A lone lysine stands out among the aspartates and glutamates of the site addressed here, on a bacterial lipoyl-binding domain-containing protein. The binder is an antibody Fv. Every structure and effect described comes from computation, and none has been confirmed by experiment.

Target: MRVEVKLPDLGEDAPNEATVSFFYVEKGSKIKEGDDLVEMVTDKASFNVPAPATGTISEILAKEEDIIAVGETLAIIETEG

Starting Fv: VH: DVQLQESGPGLVKPSQSLSLTCTVTGYSIADGGFWNWIRQFPGNKLEWMGYIIFNGKTSYNPSLKSRISITRDTSKNQFFLQLNSVTTEDTATYYCAISKQNKGYWGQGTLVTVSA VL: DIVLTQSPTIMSVSPGEKVTLTCSASSSVRRATMYWYQQKPGSSPKVWIYSTSNLESGVPARFSGSGSGTSYSLTISSMEAEDAASYFCLQRGGFSWTFGGGTKLELK

Predicted complex (target, then binder):
């Protein structure tokens, strides 16, 4: 099952974008729901995007310094039964 | 490929509103990115006007904030510019553009002349 | 608000010469947010260099970008006829994006 990791809404009065600082994982990494996948930065703060599901990273769709809009996909997780 | 096409009136009278449509093929507004309006004045200067994202949130150039509205219709894969209370200083070529990560895709632009 | 200043407005360069275009920011900007666009007459602008120093796909290797803080540049190691165009810097970040005024690069 394919699960998209998206940049979440950053809250009221927050910017609509963040820049990729660093991925903690690569294609093929096994991860658990809640694990930190990628550090993102804005002009004001840094934060991590957690895995929304347990599985294996099948795709990494962004790279360091990419500016990502809220709702864009950063990675794909393949979940297994 | 992503393609963007601007459409709307080429002539607008001072004090009226300028309204443009961007029609997008090859990529869905619902799938993310920054959906921009940018204009280029006579003399070649570029001005970023604002963007809308997939959920309808916008960001506007502070210099236009009181006059600008950007909206979208995801079912038609279109987004729209309204600029109120125009003057001759708003005469420009207007572009719609998507910015996604480091990539940019621009329409061909449409000239809008503001004249009595 | 960030202001980006590009000078001069027009630059004429002979074939084979090194070209350096500059972009000055009114306050410090992150390297990731600084972009360069190329525009030829009759066409819309295209991303040329992104995140200060990364060449967009299809951009010739004679181009490079550098800078930090308030001072950024685009360099062409050896001017070719096809490089004649207008070049704009763009700061992309936060709540508002800003273009520089542009430099028109002409072949002598």
């Amino acid at each position: 099952m394919r699960v998209e990791v998206k940049l979440p809404d950053l809250g009221e009065d927050a910017p609509n974008e963040a820049t990729v600082s660093f991925f903690y994982v690569e294609k093929g990494s096994k991860i658990k729901e809640g694990d930190d996948l990628v550090e993102m930065v804005t002009d004001k703060a840094s934060f991590n995007v957690p895995a929304p599901a347990t599985g294996t990273i099948s795709e990494i769709l962004a790279k360091e310094e990419d500016i990502i809009a809220v709702g864009e996909t950063l990675a794909i997780i393949e979940t297994e039964g | 490929d992503v393609q963007l096409q601007e459409s709307g009136p080429g002539l607008v009278k001072p004090s009226q509103s300028l309204s443009l449509t961007c029609t997008v093929t090859g990529y869905s507004i619902a799938d993310g990115g920054f959906w921009n309006w940018i204009r280029q004045f006579p003399g070649n200067k570029l001005e970023w006007m604002g963007y809308i994202i997939f959920n309808g949130k916008t960001s506007y150039n502070p210099s236009l904030k009181s006059r600008i509205s950007i909206t979208r219709d995801t079912s038609k894969n279109q987004f729209f510019l309204q600029l109120n209370s125009v003057t001759t200083e708003d005469t420009a070529t207007y572009y719609c553009a998507i910015s996604k990560q480091n990539k940019g895709y621009w329409g061909q632009g449409t000239l809008v002349t503001v004249s009595a | 608000d960030i202001v980006l200043t590009q000078s001069p407005t027009i630059m004429s360069v002979s074939p084979g010469e090194k070209v350096t275009l500059t972009c000055s920011a009114s306050s410090s900007v992150r390297r990731a947010t600084m972009y360069w666009y190329q525009q030829k007459p009759g066409s819309s602008p295209k991303v040329w260099i992104y995140s200060t120093s990364n060449l967009e796909s299809g951009v010739p290797a004679r181009f490079s970008g550098s800078g930090s803080g308030t001072s950024y540049s685009l360099t062409i190691s050896s001017m070719e006829a096809e490089d004649a165009a207008s070049y704009f810097c763009l700061q992309r970040g936060g709540f508002s994006w800003t273009f520089g005024g542009g430099t028109k690069l002409e072949l002598k």

Numbering is sequential along each chain. Antibody residues are marked heavy or light, and unmarked residues belong to the target. At the outset, heavy F34 rests against E17, I67, I68 and A69, while heavy K57, heavy K100 and light R30 form salt bridges with D9, E72 and D43, respectively. Each step is compared with the baseline, the best design up to that point.

Step 1. Would heavy Y51H, light Y35R and light S51Y together be a setback for predicted binding?

Result: Yes, a large one. In the baseline, heavy Y51 touches N16, light Y35 grazes I67, and light S51 hydrogen-bonds to the E65 backbone. The variant has no reliable modelled pose, and the blame cannot be divided among its mutations.

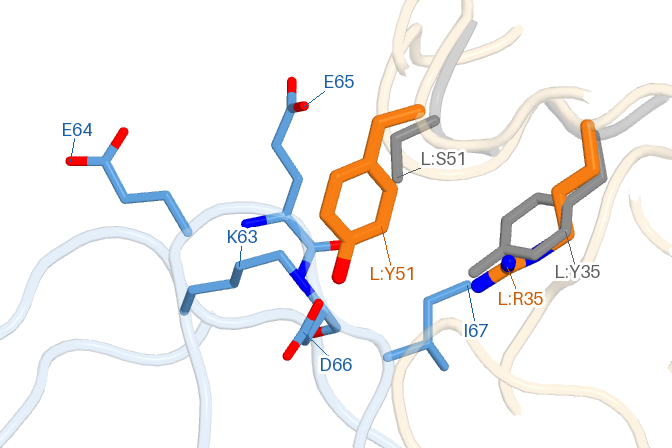
Light S51Y and Y35R are laid onto the baseline pose near E65 and I67, with old side chains gray, new ones orange and target residues blue. In every panel, a dashed line is a polar contact in that particular model; the text counts only contacts that most of the models share.

Step 2. Does light F95V leave predicted affinity intact?

Result: No, it drops. The phenylalanine in CDR-L3 lies against A14 and P15, whereas valine keeps no steady contact. It is probably too short to cover this nonpolar patch, and a new backbone hydrogen bond between heavy Q101 and I67 does not compensate.

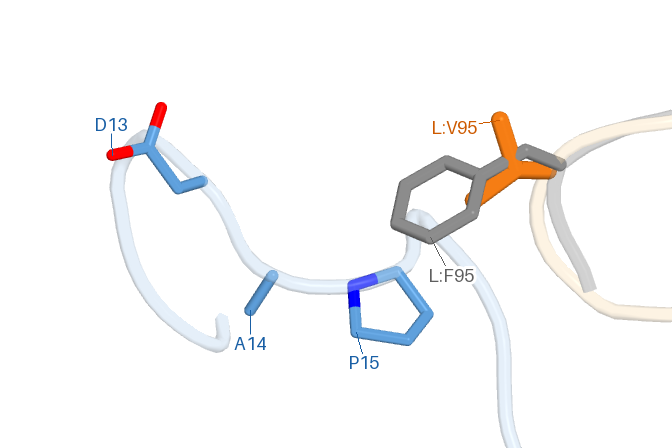
Light F95V is shown beside D13, A14 and P15.

Step 3. True or false: heavy S59Y makes the Fv a weaker binder in the model.

Result: True, much weaker. The serine in CDR-H2 only brushes N16, and with tyrosine the complex cannot be placed with confidence. There may be too little room for a ring.

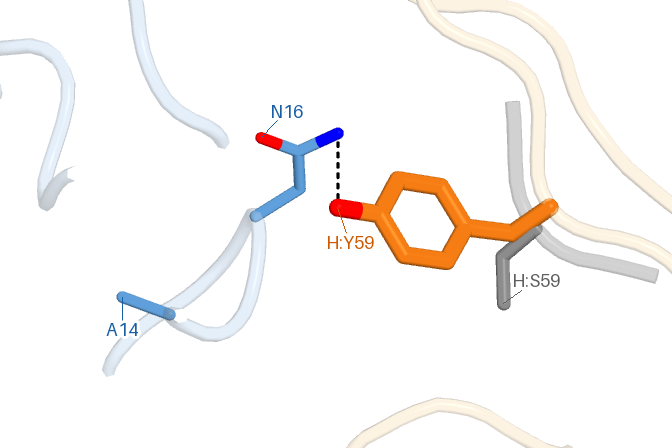
Heavy S59Y is shown near A14 and N16.

Step 4. Would heavy I53T, heavy Q101R and light G94Q change how strongly the Fv is expected to bind?

Result: Yes, it is expected to bind more strongly, and all three mutations enter the baseline. In CDR-H3, heavy R101 keeps glutamine's hydrogen bond to the L61 backbone and gives up the one to D66. It also reaches the T73 backbone and takes over the E72 salt bridge from heavy K100, plausibly helped by its length and charge.

Light Q94 trades glycine's backbone bond with E17 for a hydrogen bond to the D43 backbone and contact with P15 and T42. Heavy T53 largely loses isoleucine's contacts with N16 and V70, while nearby heavy N55 gains a bond to the V70 backbone. No single mutation can take the credit.

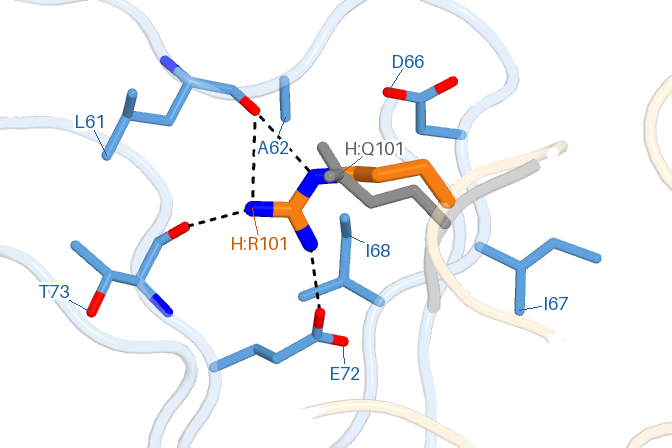
Heavy Q101R is shown among L61, D66, I68, E72 and T73.

Step 5. Answer with up, down or flat: how does heavy S59T affect predicted binding?

Result: Up, and the mutation is kept. Threonine hydrogen-bonds to N16, which serine only skims. Heavy Y51 also gains a hydrogen bond to E17, and heavy F34 recovers an I67 contact lost in step 4. The added methyl group may hold the hydroxyl in a useful orientation.

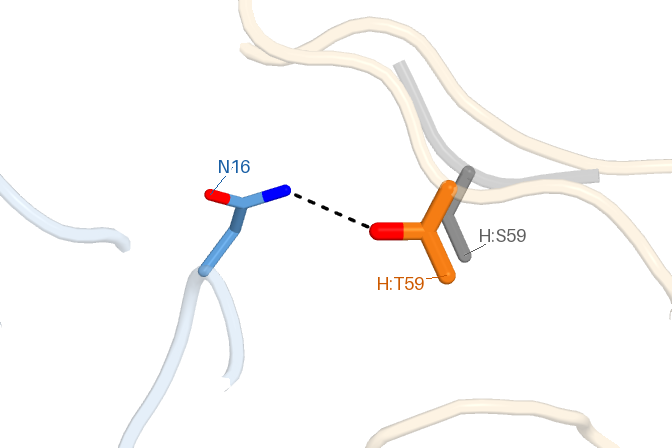
Heavy S59T is shown next to N16.

Step 6. Would heavy K57I, heavy T59G and light R92Y be a move backward in the model?

Result: Yes, modelled binding worsens sharply. The original residues supply the D9 salt bridge, an N16 hydrogen bond and contact with I67, respectively. Isoleucine has no charge and glycine no hydroxyl, but without a trustworthy pose the cause stays uncertain.

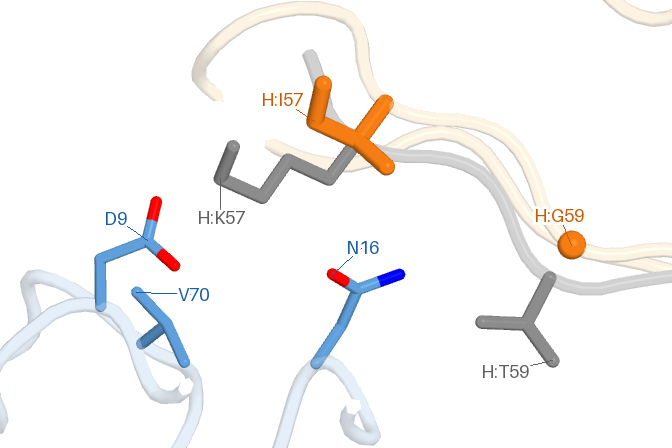
Heavy K57I and T59G are laid onto the baseline pose near D9, N16 and V70.

Step 7. Does predicted affinity survive heavy F34Y intact?

Result: No, it falls steeply. This CDR-H1 phenylalanine sits against E17 and the nonpolar run of I67, I68 and A69, and the tyrosine variant finds no dependable placement. The only addition is a hydroxyl, which suggests a snug spot with no room or partner for it.

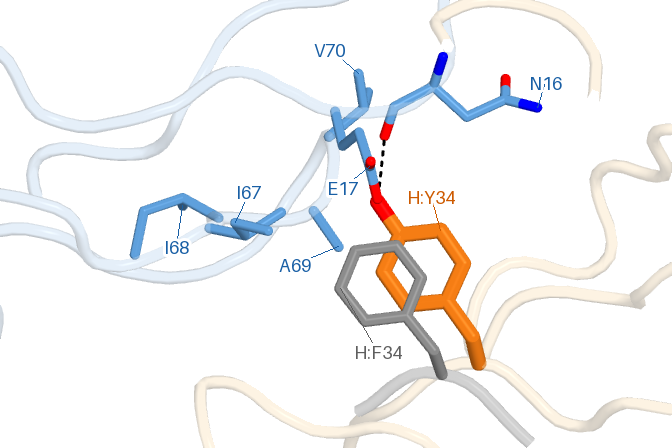
Heavy F34Y is shown with E17, I67, I68 and A69.

Step 8. True or false: light S51M weakens computed binding.

Result: True, and by a lot. Methionine touches E65 from CDR-L2, as serine does, but light R30 loses its D43 salt bridge and heavy R101 its bond to the T73 backbone. The longer side chain may nudge the whole Fv out of position.

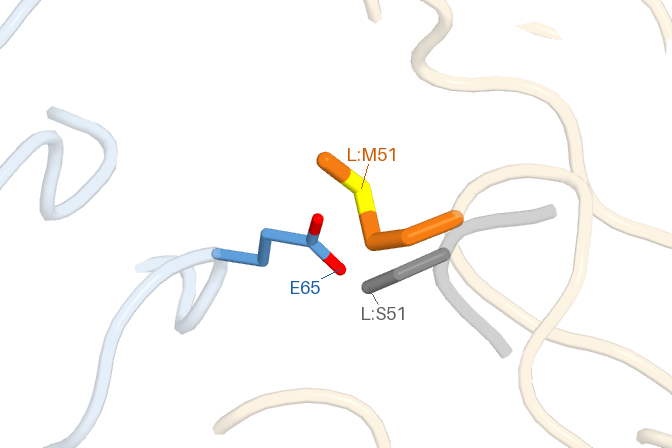
Light S51M is shown beside E65.

Step 9. Would heavy F34Y, heavy T59H and light Q94G be expected to bind any differently from the baseline?

Result: Yes, the predicted binding is far weaker, with no credible pose. The mutations alter the ring against I67 to A69, the N16 hydrogen bond and the glutamine that reaches D43. Heavy F34Y is very damaging alone, so little can be learned about the others.

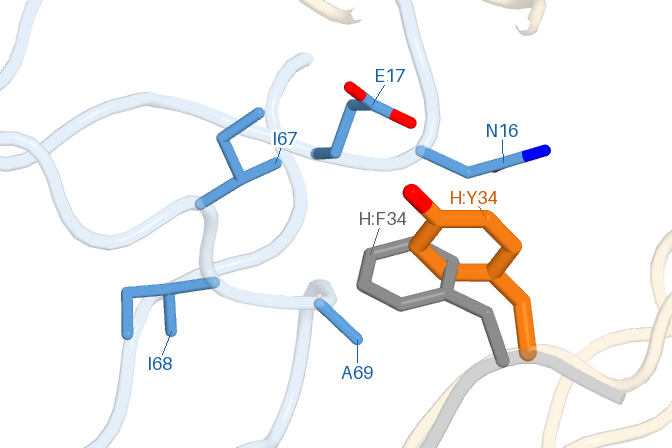
Heavy F34Y is laid onto the baseline pose near E17 and I67 to A69.

Step 10. Up, down or flat: where does heavy K100R take predicted binding?

Result: Up, and it joins the baseline. The CDR-H3 lysine by now makes only glancing contact with E72, whereas arginine forms a salt bridge. The charge is the same, so the gain probably reflects the reach and geometry of the guanidinium group.

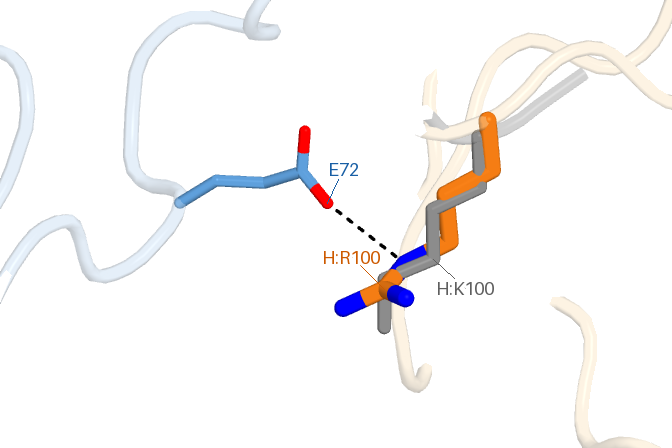
Heavy K100R is shown with E72.

Step 11. Would light E56M set modelled binding back?

Result: No, it is more like standing still, and the baseline keeps glutamate. Neither side chain has a steady target contact from this CDR-L2 position. Removing a negative charge seems to matter little this far from the acidic site.

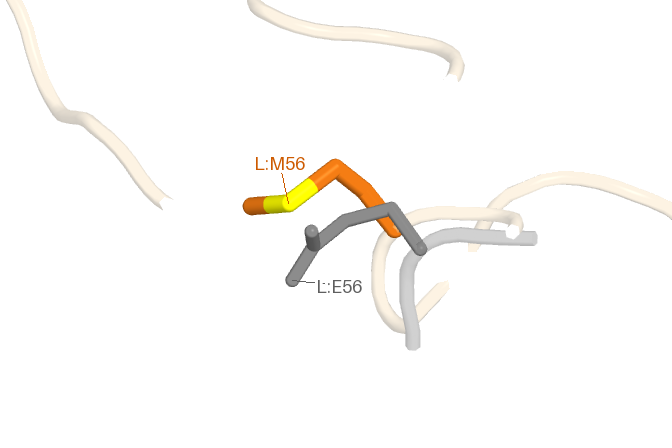
Light E56M is shown with no target residue close enough to draw.

Step 12. Do heavy Y51Q, heavy N55T and light Q94V leave expected affinity intact?

Result: No, it declines greatly. Heavy Q51 loses the hydrogen bond to E17, heavy T55 loses the one to the V70 backbone, and the backbone of heavy T58 lets go of N16. Light V94 still contacts P15 and D43. The loosened CDR-H2 is a likely cause, though no mutation is tested alone.

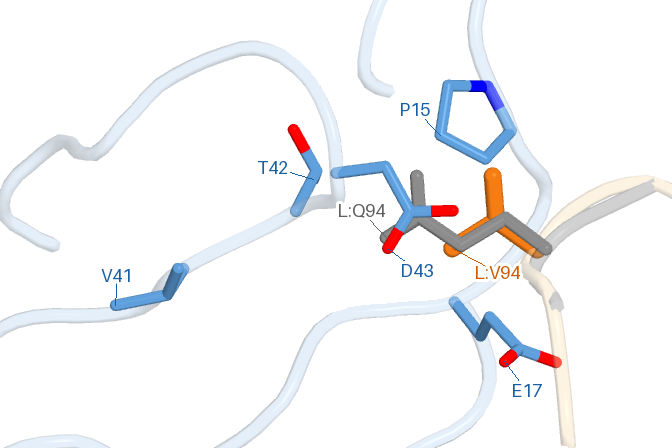
Light Q94V is shown among P15, E17, T42 and D43.

Step 13. True or false: light S51V yields a weaker predicted binder.

Result: True, far weaker. Valine still meets E65, yet light R30 loses its hold on T19, V41 and D43. Even modest nonpolar bulk here appears to disturb the neighbouring CDR-L1.

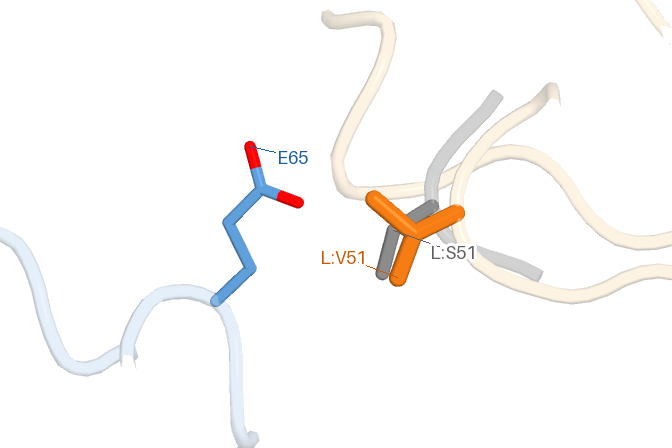
Light S51V is shown against E65.

Step 14. Would light G93Q make any difference to computed binding?

Result: Yes, it weakens. Glycine has no steady contact, and glutamine reaches D43 from CDR-L3. However, light R30 loses its salt bridge to D43, and light Q94 leaves P15 and T42. The new side chain seems to displace more valuable interactions than it adds.

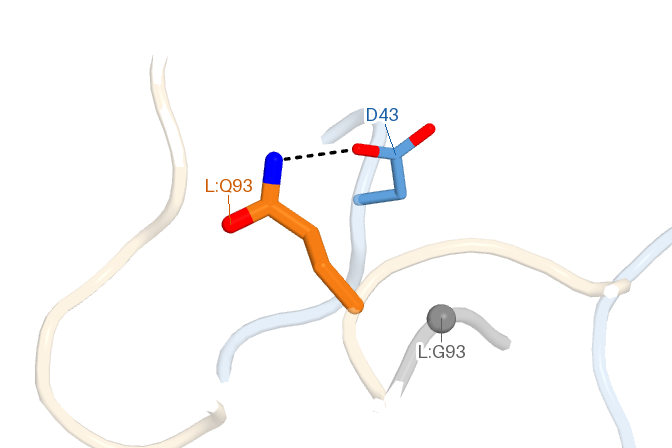
Light G93Q is shown next to D43.

Step 15. Is predicted binding up, down or flat with light S51Y?

Result: Far down. Tyrosine adds contact with T19 to that with E65. Light R30 shifts toward the T42 backbone, giving up its T19 hydrogen bond and D43 salt bridge. Methionine, valine and tyrosine all cost that bridge, suggesting that this position needs to stay small.

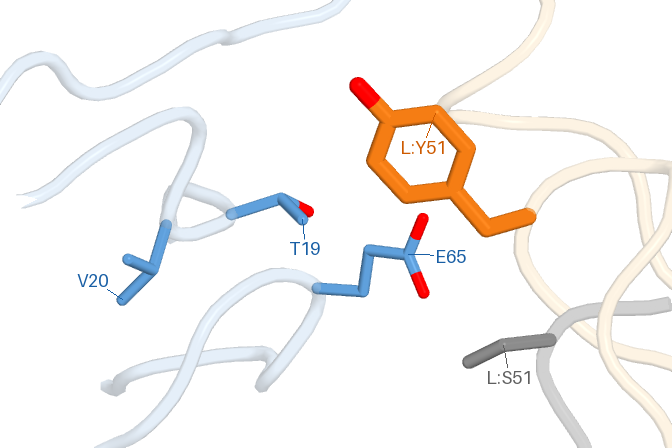
Light S51Y is shown near T19, V20 and E65.

Step 16. Would heavy T53W be a step backward for predicted binding?

Result: Yes, a long way back. Threonine now nestles against A69, and tryptophan leaves the model without a convincing pose. Both isoleucine and threonine fit this CDR-H2 position, so the indole is probably too big.

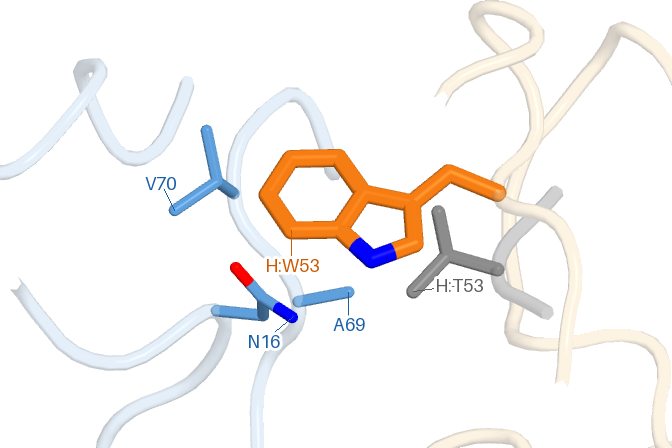
Heavy T53W is shown with N16, A69 and V70.

Step 17. Does heavy T59Y preserve the computed affinity?

Result: No, it drops severely. Tyrosine loses the hydrogen bond to N16, heavy Y51 loses its bond to E17, and heavy F34 pulls away from I67 and I68. As in step 3, a ring here seems to crowd the interface.

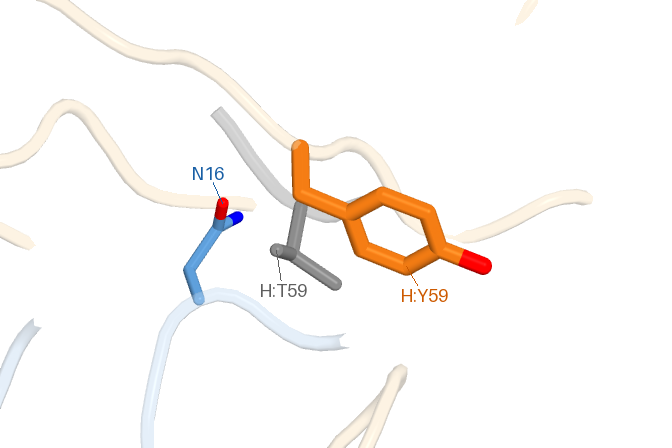
Heavy T59Y is shown beside N16.

Step 18. True or false: heavy G32Y, heavy T59A and heavy R101P together weaken predicted binding.

Result: True, drastically, and no reliable pose emerges. Tyrosine adds bulk where glycine skirts E72, alanine lacks the hydroxyl that bonds to N16, and proline cannot donate arginine's hydrogen bonds to L61 and T73. Any of these could contribute.

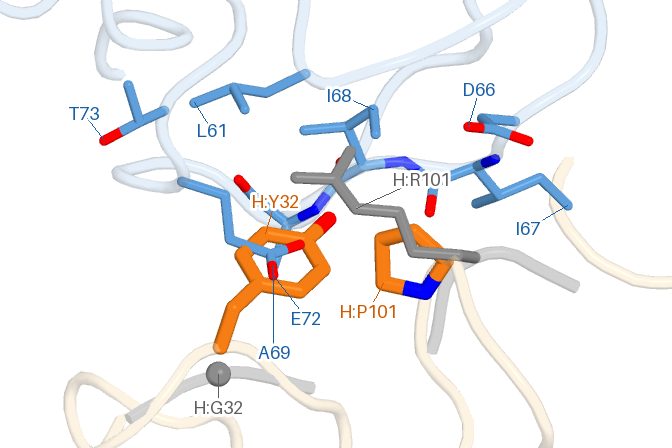
Heavy R101P and G32Y are laid onto the baseline pose near L61, I68, E72 and T73.

The best design overall comes from step 10 and carries heavy I53T, S59T, K100R and Q101R with light G94Q. Its interface is confidently modelled, and it is predicted to bind far better than the starting Fv.

Final Fv: VH: DVQLQESGPGLVKPSQSLSLTCTVTGYSIADGGFWNWIRQFPGNKLEWMGYITFNGKTTYNPSLKSRISITRDTSKNQFFLQLNSVTTEDTATYYCAISRRNKGYWGQGTLVTVSA VL: DIVLTQSPTIMSVSPGEKVTLTCSASSSVRRATMYWYQQKPGSSPKVWIYSTSNLESGVPARFSGSGSGTSYSLTISSMEAEDAASYFCLQRGQFSWTFGGGTKLELK

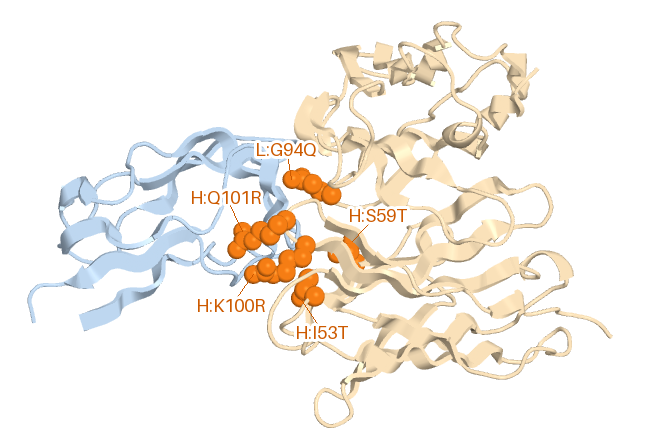
The final complex is shown with the target pale blue, the Fv pale orange and the mutated side chains as orange spheres.

For this target, the predictions favor phenylalanine on the nonpolar patches: heavy F34 against I67 to A69, and light F95 against A14 and P15. They favor positive charges facing the acidic residues, with heavy R100 at E72, light R30 at D43 and, less directly tested, heavy K57 at D9. Heavy T59 provides a compact hydrogen-bonding partner for N16. Heavy R101 and light Q94 reach the target's backbone, though their benefit is seen only together with heavy T53. Heavy Y51 and N55 add hydrogen bonds to E17 and V70.

The predictions argue against a hydroxyl on heavy F34, shrinking light F95 to valine, and large rings at heavy positions 53 and 59. They also favor keeping light S51 and G93 small, since every enlargement tried alone there costs the salt bridge between light R30 and D43.